# Sequence changes in a minibinder against hypoxanthine phosphoribosyltransferase

The target was a bacterial hypoxanthine phosphoribosyltransferase.

Target sequence: MTIQNDISEIVLSVEDIEAINKELGARITKDYEGKKPVLVGLLKGSIMFMADLIKHVDTHMEIDFMDVSSYVGTKSTGEVKILKDLSTSVEGRHIIIVEDIVETGTTLNSIIEFLTYRKAASIEIVTLLDKPVPERKLDVEVKYIGTKIPDGFVVGYGLDFDQQYRNLPYIGLLKPEFYS

Starting binder sequence: MSEEDVLEEFEAYEARFLREDLGITDEEIIRSFVERQARIFKAFYERQQKERGMTMEEYLEEWKKR

The predicted pose of the binder on its target:
């Protein structure tokens, strides 16, 4: 049995994702010409998006990764624990945080505080998916948005449920029997 | 409103978001984004129609509140 059988509907096809990566990459290329931005992927969910997006960023740039946990105690409190920090200094650098999905934005707020404290020259966000929720608390606007989606349980292309489905090449809706 | 009229309103709403909130002026990018959004909107509307009996106009109003 294939994990594709657990998916009720494709939300973003492989073709959709490639179009998004081209469009976002071209916008970033234009906006950051001569600035040598550092694209910072948030592990693990952004891994596929980061890998494909950067192929369309046609200007000198660097990549780095952070791995942070929003879990403290028995449920998320919005505080973060850095499991893997950046390899190099961000002081004076133009940072683009690469996210797979923005929902509440509380983890992003904390990361932006870290980067601001470390004197990054600028901080912007690129997200594949923007999923506004009533609990949205993100303090900044997301400058680069691939697609807005309504409520739904999406997986694939790095997005997981219980560490599964990240390896789907598309974004799909998980059938209710697998998460209820 | 007809469902065709609702889709036109949805597309205008999404294009306005790109132009006014994100400051995008490239019409090819706007068209591509809006077409993708319209496909997603229709797919999710069909689910809401089956599960909740919503009209497309009602679903558009729900979408705008997000």
């Amino acid at each position: 049995m294939t994990i594709q059988n657990d998916i009720s509907e494709i939300v973003l096809s492989v073709e959709d994702i490639e179009a998004i990566n081209k469009e976002l990459g071209a916008r970033i290329t234009k906006d950051y010409e001569g600035k040598k931005p550092v694209l910072v992927g948030l592990l693990k969910g952004s891994i596929m998006f980061m890998a494909d997006l950067i192929k369309h960023v046609d200007t000198h740039m660097e990549i780095d990764f952070m791995d942070v946990s929003s879990y403290v105690g028995t449920k998320s409190t919005g505080e973060v624990k850095i499991l893997k920090d950046l390899s190099t200094s961000v002081e004076g650098r133009h940072i683009i945080i690469v996210e797979d999905i923005v929902e509440t934005g509380t983890t992003l707020n904390s990361i932006i505080e870290f980067l601001t404290y470390r004197k990054a020259a600028s901080i912007e966000i690129v997200t594949l998916l923007d999923k506004p929720v009533p609990e949205r608390k993100l303090d900044v606007e997301v400058k680069y948005i691939g697609t807005k989606i309504p409520d739904g349980f999406v997986v694939g292309y790095g997005l997981d449920f219980d560490q599964q489905y990240r390896n789907l090449p598309y974004i799909g809706l998980l059938k209710p029997e697998f998460y209820s | 409103m007809s469902e065709e009229d609702v889709l036109e309103e949805f597309e205008a709403y999404e294009a306005r978001f790109l132009r006014e909130d994100l400051g995008i002026t490239d019409e090819e990018i706007i068209r591509s984004f809006v077409e993708r959004q319209a496909r997603i909107f229709k797919a999710f509307y069909e689910r809401q129609q089956k599960e909740r009996g919503m009209t497309m106009e009602e679903y558009l109003e729900e979408w705008k509140k997000r």

Structures and shifts in binding alike were computed, never measured.

## F17→Y with F44→L

The variant carrying F17→Y on helix 1 and F44→L on helix 2 was disfavored by the calculation, and the starting binder remained the working design. Binder F17 had packed on target I145 and K148; Y17 kept only K148. Binder F44 had packed on target V11, P150 and L173, whereas L44 touched D151 and L173. Small contacts gained elsewhere did not offset this. The smaller, non-aromatic L44 probably filled the greasy patch less well, but the two replacements were not separated.

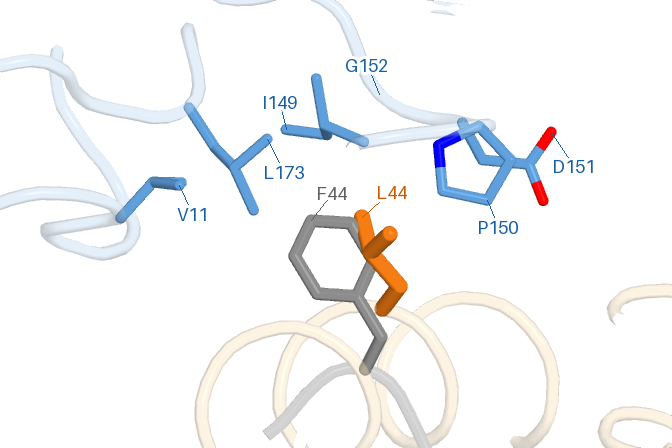
Close-up of F44→L with target V11, I149, P150, D151, G152 and L173; the old side chain is gray, the new one orange and the target's residues blue. Throughout, dashed lines are the polar contacts of just the one model drawn; the text follows the consensus of the predictions, so the two can differ.

## F17→D

Replacement of F17 by D, alone, was also disfavored, so F17 stayed. The aromatic ring on helix 1 had packed on target I145 and K148. D17 formed a salt bridge with K148 instead, a sensible pairing of opposite charges, but contact with I145 was gone. The likely inference is that one new charge pair did not repay the loss of a large hydrophobic surface.

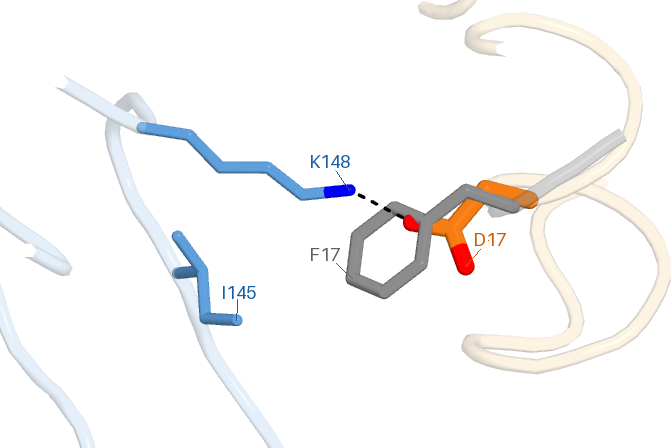
Close-up of F17→D with target I145 and K148.

## R47→N

At position 47 on helix 2, R47→N was disfavored by the calculation, and R47 was retained. The arginine had made a salt bridge with target E9. N47 still reached E9, but through a hydrogen bond. Asparagine is neutral, so the loss of charge attraction to an acidic residue may account for the result. Binder F17 also lost its packing on target I145, although Q37 gained a hydrogen bond to T147.

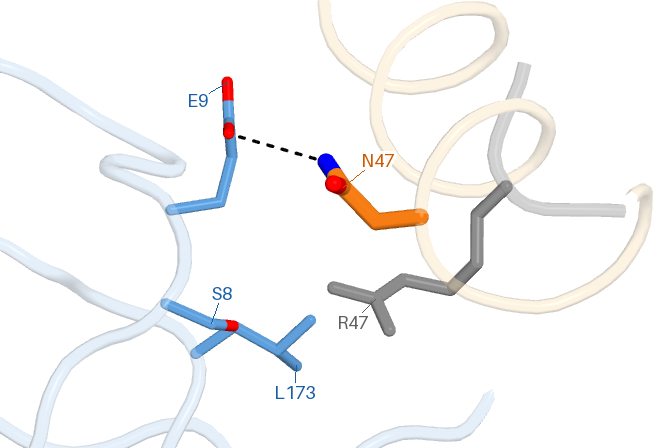
Close-up of R47→N with target S8, E9 and L173.

## A43→L

The A43→L variant, altered one helical turn before R47, was favored by the calculation and became the working design. A43 had made only marginal contact with target E9. L43 packed on both E9 and V11, and the neighboring R47 now packed on target L173. The larger hydrophobic side chain plausibly covered surface that alanine was too small to reach.

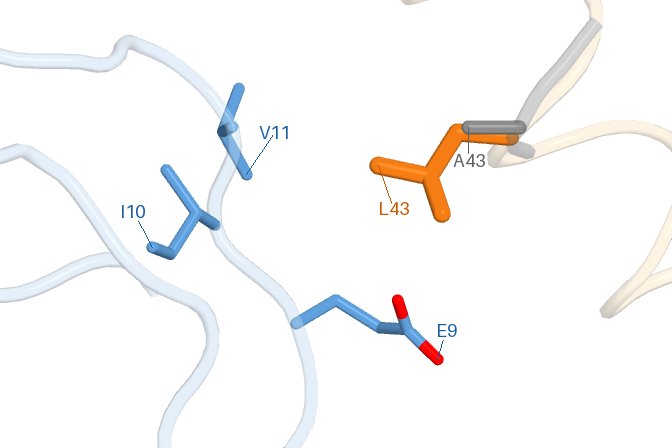
Close-up of A43→L with target E9, I10 and V11.

## D21→R, S32→R and I40→V

This variant combined D21→R on helix 1 with S32→R and I40→V on helix 2. It was strongly disfavored, and the working design was unchanged. Before the replacements, D21 had no steady target contact, S32 hydrogen-bonded to target E23, and I40 packed on target V11. The prediction did not settle on a reliable placement for the variant, so its new contacts cannot be read. Valine is smaller than isoleucine and may have covered V11 less fully, but the triple change leaves the cause open.

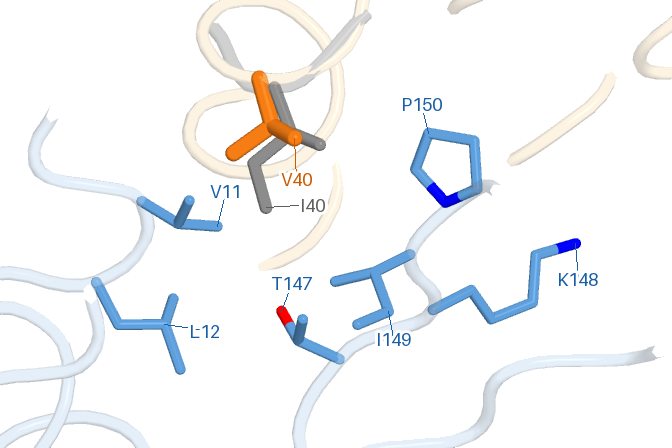
Close-up of I40→V, with the variant laid onto the earlier design's pose, and target V11, L12, T147, K148, I149 and P150.

## D21→R

Tested by itself, D21→R was neutral in the calculation, and D21 was kept in the working design. The aspartate had no steady partner on the target, while R21 formed a salt bridge with target E141. The charges matched well, yet no predicted gain followed. The contacts alone do not explain why. The result does suggest that this replacement was not, on its own, responsible for the large loss in the preceding triple variant.

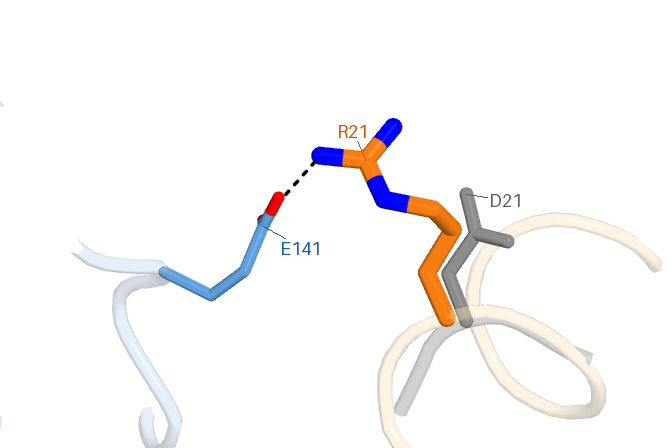
Close-up of D21→R with target E141.

## Q37→R with L43→F

A double variant, Q37→R and L43→F on helix 2, was strongly disfavored by the calculation and was not carried forward. Binder Q37 had packed on target K148 and hydrogen-bonded to that residue's backbone, while L43 had packed on E9 and V11. No trustworthy pose was obtained for the variant. An arginine beside target K148 would place like charges near each other, which may have contributed; the larger ring at position 43 cannot be excluded as a cause.

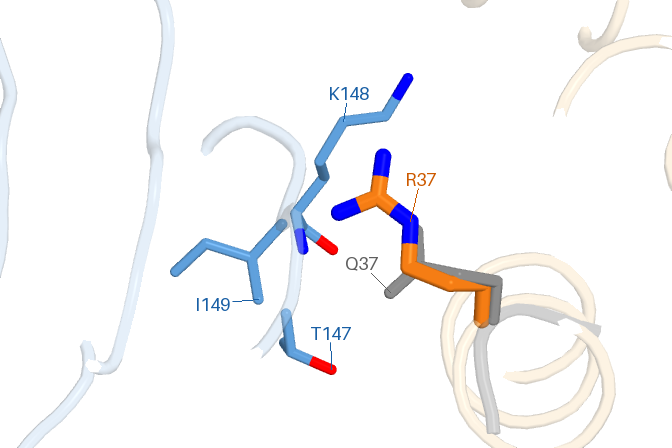
Close-up of Q37→R, with the variant laid onto the earlier design's pose, and target T147, K148 and I149.

## R39→F, F44→K and R66→N

With R39→F and F44→K on helix 2 and R66→N at the C-terminal end, the variant was strongly disfavored, leaving the working design as it was. R39 had formed a salt bridge with target D16, F44 had packed on V11, P150 and L173, and R66 had packed on P132 and P150. The new complex was not predicted with confidence. Replacing F44 with a charged lysine in a hydrophobic patch is a plausible source of trouble, though any of the three changes could have mattered.

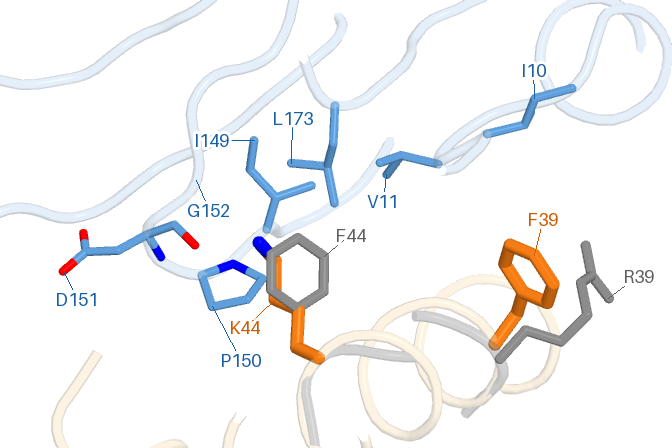
Close-up of F44→K and R39→F, with the variant laid onto the earlier design's pose, and target I10, V11, I149, P150, D151, G152 and L173.

## F33→Y, R36→E and I40→S

Three helix 2 replacements, F33→Y, R36→E and I40→S, gave a variant that was strongly disfavored by the calculation; none was kept. F33 had lain only at the edge of target I145, G146, T147 and K148. R36 was far more engaged: it packed on L12, D16 and I20, made a salt bridge with E23, and hydrogen-bonded to T147 and the backbone of G146. I40 packed on V11. The binding pose became uncertain. Reversing the charge at position 36, opposite target D16 and E23, would be expected to cause repulsion, but its share was not isolated.

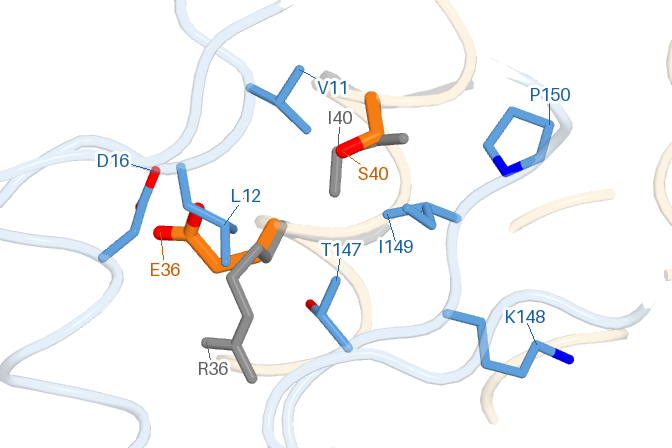
Close-up of R36→E and I40→S, with the variant laid onto the earlier design's pose, and target V11, L12, D16, T147, K148, I149 and P150.

## I24→M, Y59→H and W63→M

The combination of I24→M in the loop after helix 1 with Y59→H and W63→M on helix 3 was strongly disfavored, and the working design stood. I24 had packed on target R27 and W63 on target P150, while Y59 only grazed P150. Again the calculation yielded no dependable pose. Two aromatic side chains near a proline were lost together, which may have weakened that edge, but the contributions cannot be divided.

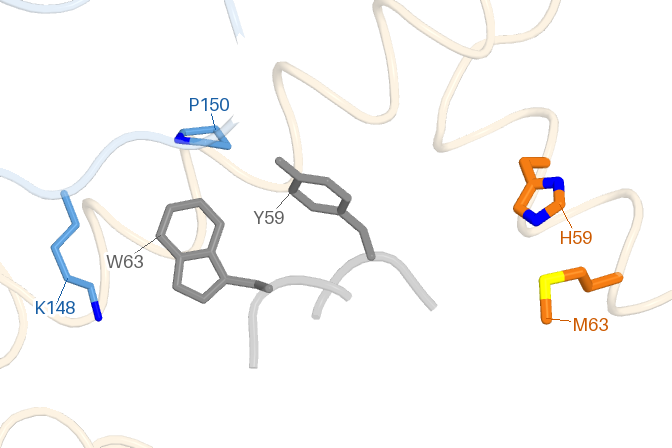
Close-up of W63→M and Y59→H, with the variant laid onto the earlier design's pose, and target K148 and P150.

## Q37→R with R39→A

Q37→R was next paired with R39→A, also on helix 2, and this variant was strongly disfavored by the calculation. Both original residues were retained. Q37 had contacted target K148 through packing and a hydrogen bond to its backbone; R39 had held target D16 in a salt bridge. Alanine cannot form that salt bridge, and arginine at 37 again brought positive charge toward K148. Either could underlie the result, but the variant had no reliable predicted pose from which to judge.

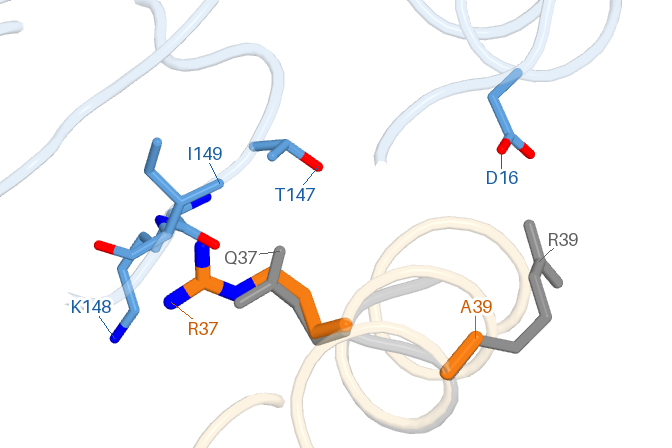
Close-up of Q37→R and R39→A, with the variant laid onto the earlier design's pose, and target D16, T147, K148 and I149.

## L18→A, D21→R and S32→R

The variant with L18→A and D21→R on helix 1 and S32→R on helix 2 was favored, and all three replacements entered the working design. R21 packed on target E141, made a salt bridge with it, and hydrogen-bonded to the backbone of V142. R32 exchanged the serine's hydrogen bond to target E23 for a salt bridge. Two arginines facing acidic residues offer a plausible reason for the gain. Position 18 had no steady target contact before or after, so the part played by L18→A is unexplained.

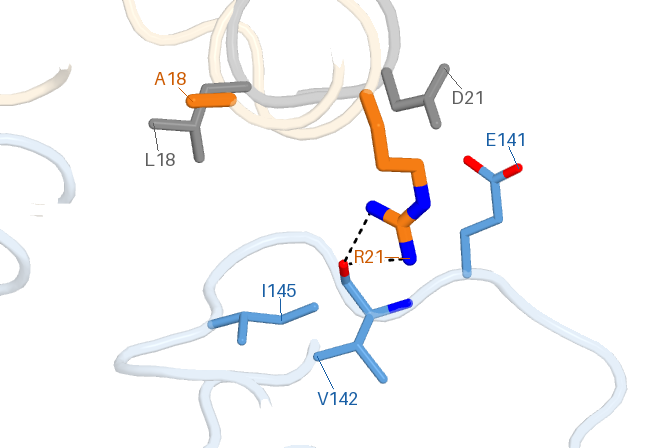
Close-up of D21→R and L18→A with target E141, V142 and I145.

## W63→L

On helix 3, W63→L was neutral in the calculation, and W63 was retained. The tryptophan had packed on target P150; L63 made only slight contact with it, and binder R66 lost its packing on P132 and P150. So much lost contact might have been expected to carry a cost. That it did not suggests this edge contributed little to the predicted binding, although the contacts do not show why.

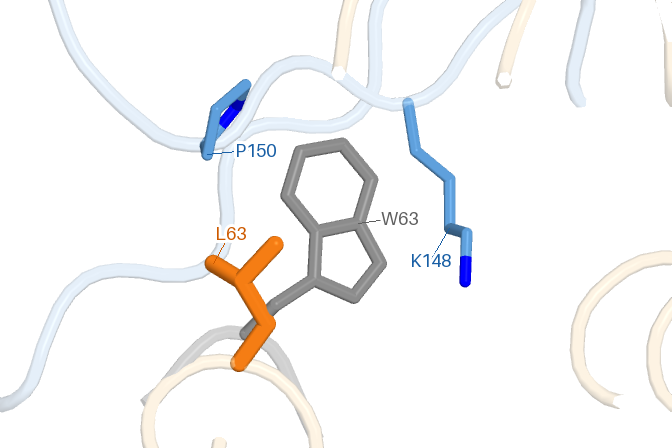
Close-up of W63→L with target K148 and P150.

## R21→I with F44→S

Changing R21→I on helix 1 together with F44→S on helix 2 was strongly disfavored by the calculation, so R21 and F44 stayed. I21 had no steady target contact, giving up the arginine's interactions with E141 and V142. S44 still packed on target P150 but lost V11 and L173. A small polar serine probably left much of the hydrophobic patch uncovered, though the loss of R21 may also have counted.

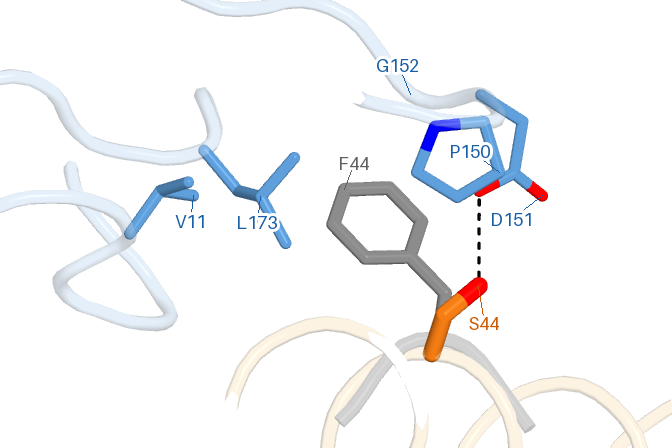
Close-up of F44→S with target V11, P150, D151, G152 and L173.

## I29→Y with Q48→K

The pair I29→Y and Q48→K, near opposite ends of helix 2, was favored by the calculation, and both replacements were carried forward. I29 had packed on target E23; Y29 packed on both E23 and R27. Q48 had lacked a steady partner, whereas K48 formed a salt bridge with target D151. A broader aromatic surface and a new opposite-charge pair both fit the improvement, but their effects were not separated.

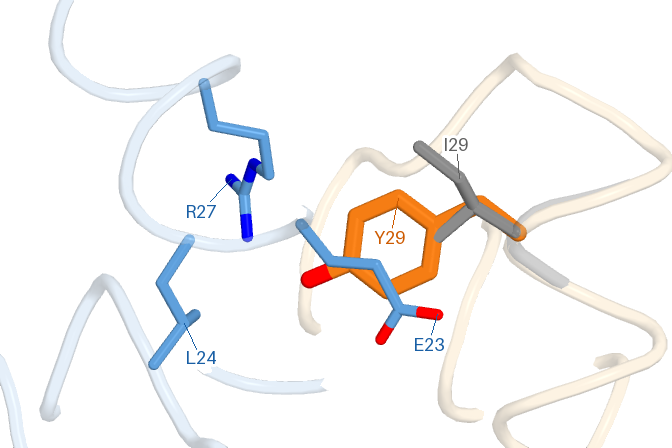
Close-up of I29→Y with target E23, L24 and R27.

## I24→V

I24→V, in the loop between helices 1 and 2, was neutral, and the working design kept I24. Both side chains packed on target R27, in keeping with the similar character of valine and isoleucine. Elsewhere, K48 lost its salt bridge with target D151, and R66 its hydrogen bond to the backbone of P150. The contacts do not explain why these losses carried no predicted penalty.

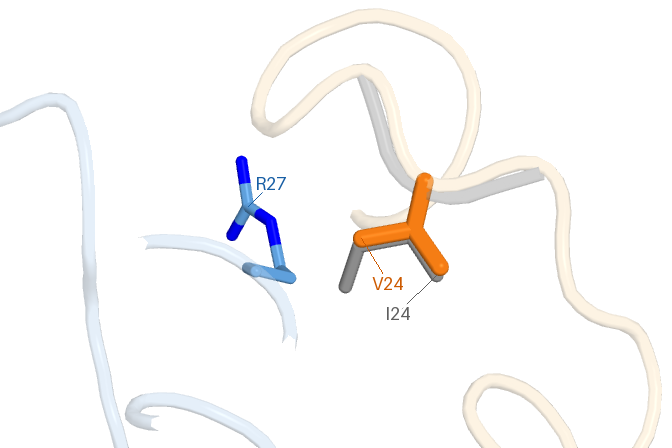
Close-up of I24→V with target R27.

## Q37→N

Q37→N, a single replacement on helix 2, was disfavored by the calculation, and Q37 was retained. The glutamine had hydrogen-bonded to target T147 and to the backbone of K148, on which it also packed. N37 kept only the T147 hydrogen bond. Asparagine has the same amide group on a shorter side chain, so reduced reach is the likely reason. New contacts from binder R39 and W63 did not compensate.

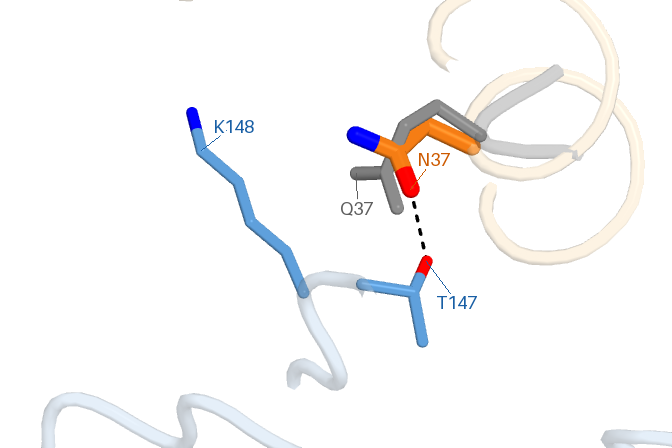
Close-up of Q37→N with target T147 and K148.

## The final design

The best design overall combined A43→L, L18→A, D21→R, S32→R, I29→Y and Q48→K. The calculation strongly favored it over the starting binder, with a confidently predicted interface.

Final binder sequence: MSEEDVLEEFEAYEARFARERLGITDEEYIRRFVERQARIFKLFYERKQKERGMTMEEYLEEWKKR

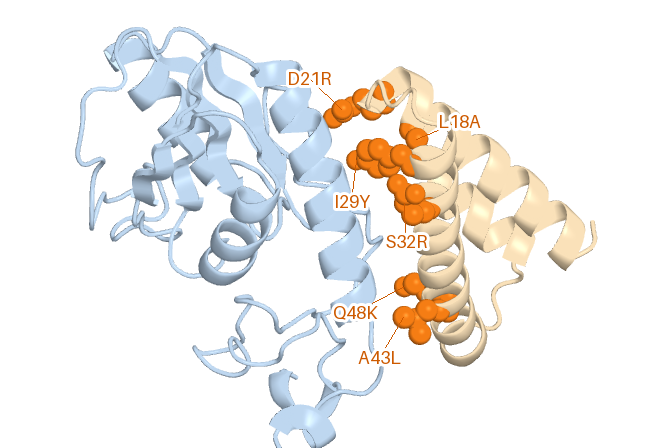
The whole final complex, with the target pale blue, the binder pale orange, and the side chains that differ from the start shown as orange spheres.

## What this target wants from a binder

The predictions favor a helix 2 that presents a hydrophobic strip flanked by well-placed charges. Position 44 should stay a large aromatic: leucine, lysine and serine each appeared in disfavored variants, though always with other changes. Leucine at 43 was favored over alanine on its own. Isoleucine at 40 is the cautious choice, since valine and serine there occurred only in strongly disfavored combinations. On helix 1, F17 is best left as a hydrophobic aromatic; aspartate was disfavored even with a salt bridge to K148.

Around this strip, the target's acidic residues favor positive partners. R36 and R39 face E23 and D16, and changes at either were disfavored in combination. Arginine at 32 and 21 suits E23 and E141, but the gain came with L18→A, and D21→R alone was neutral. Tyrosine at 29 and lysine at 48 were favored as a pair. R47 was preferred to asparagine in the starting context.

Position 37 calls for glutamine's length and neutral polarity: asparagine alone was disfavored, as were both combinations containing arginine. Positions 24 and 63 tolerated valine and leucine respectively, so they look less demanding, although methionine at both, alongside Y59→H, was strongly disfavored. Above all, the predictions advise against placing polar or charged side chains in the hydrophobic strip, negative charge opposite D16 and E23, or extra positive charge beside K148.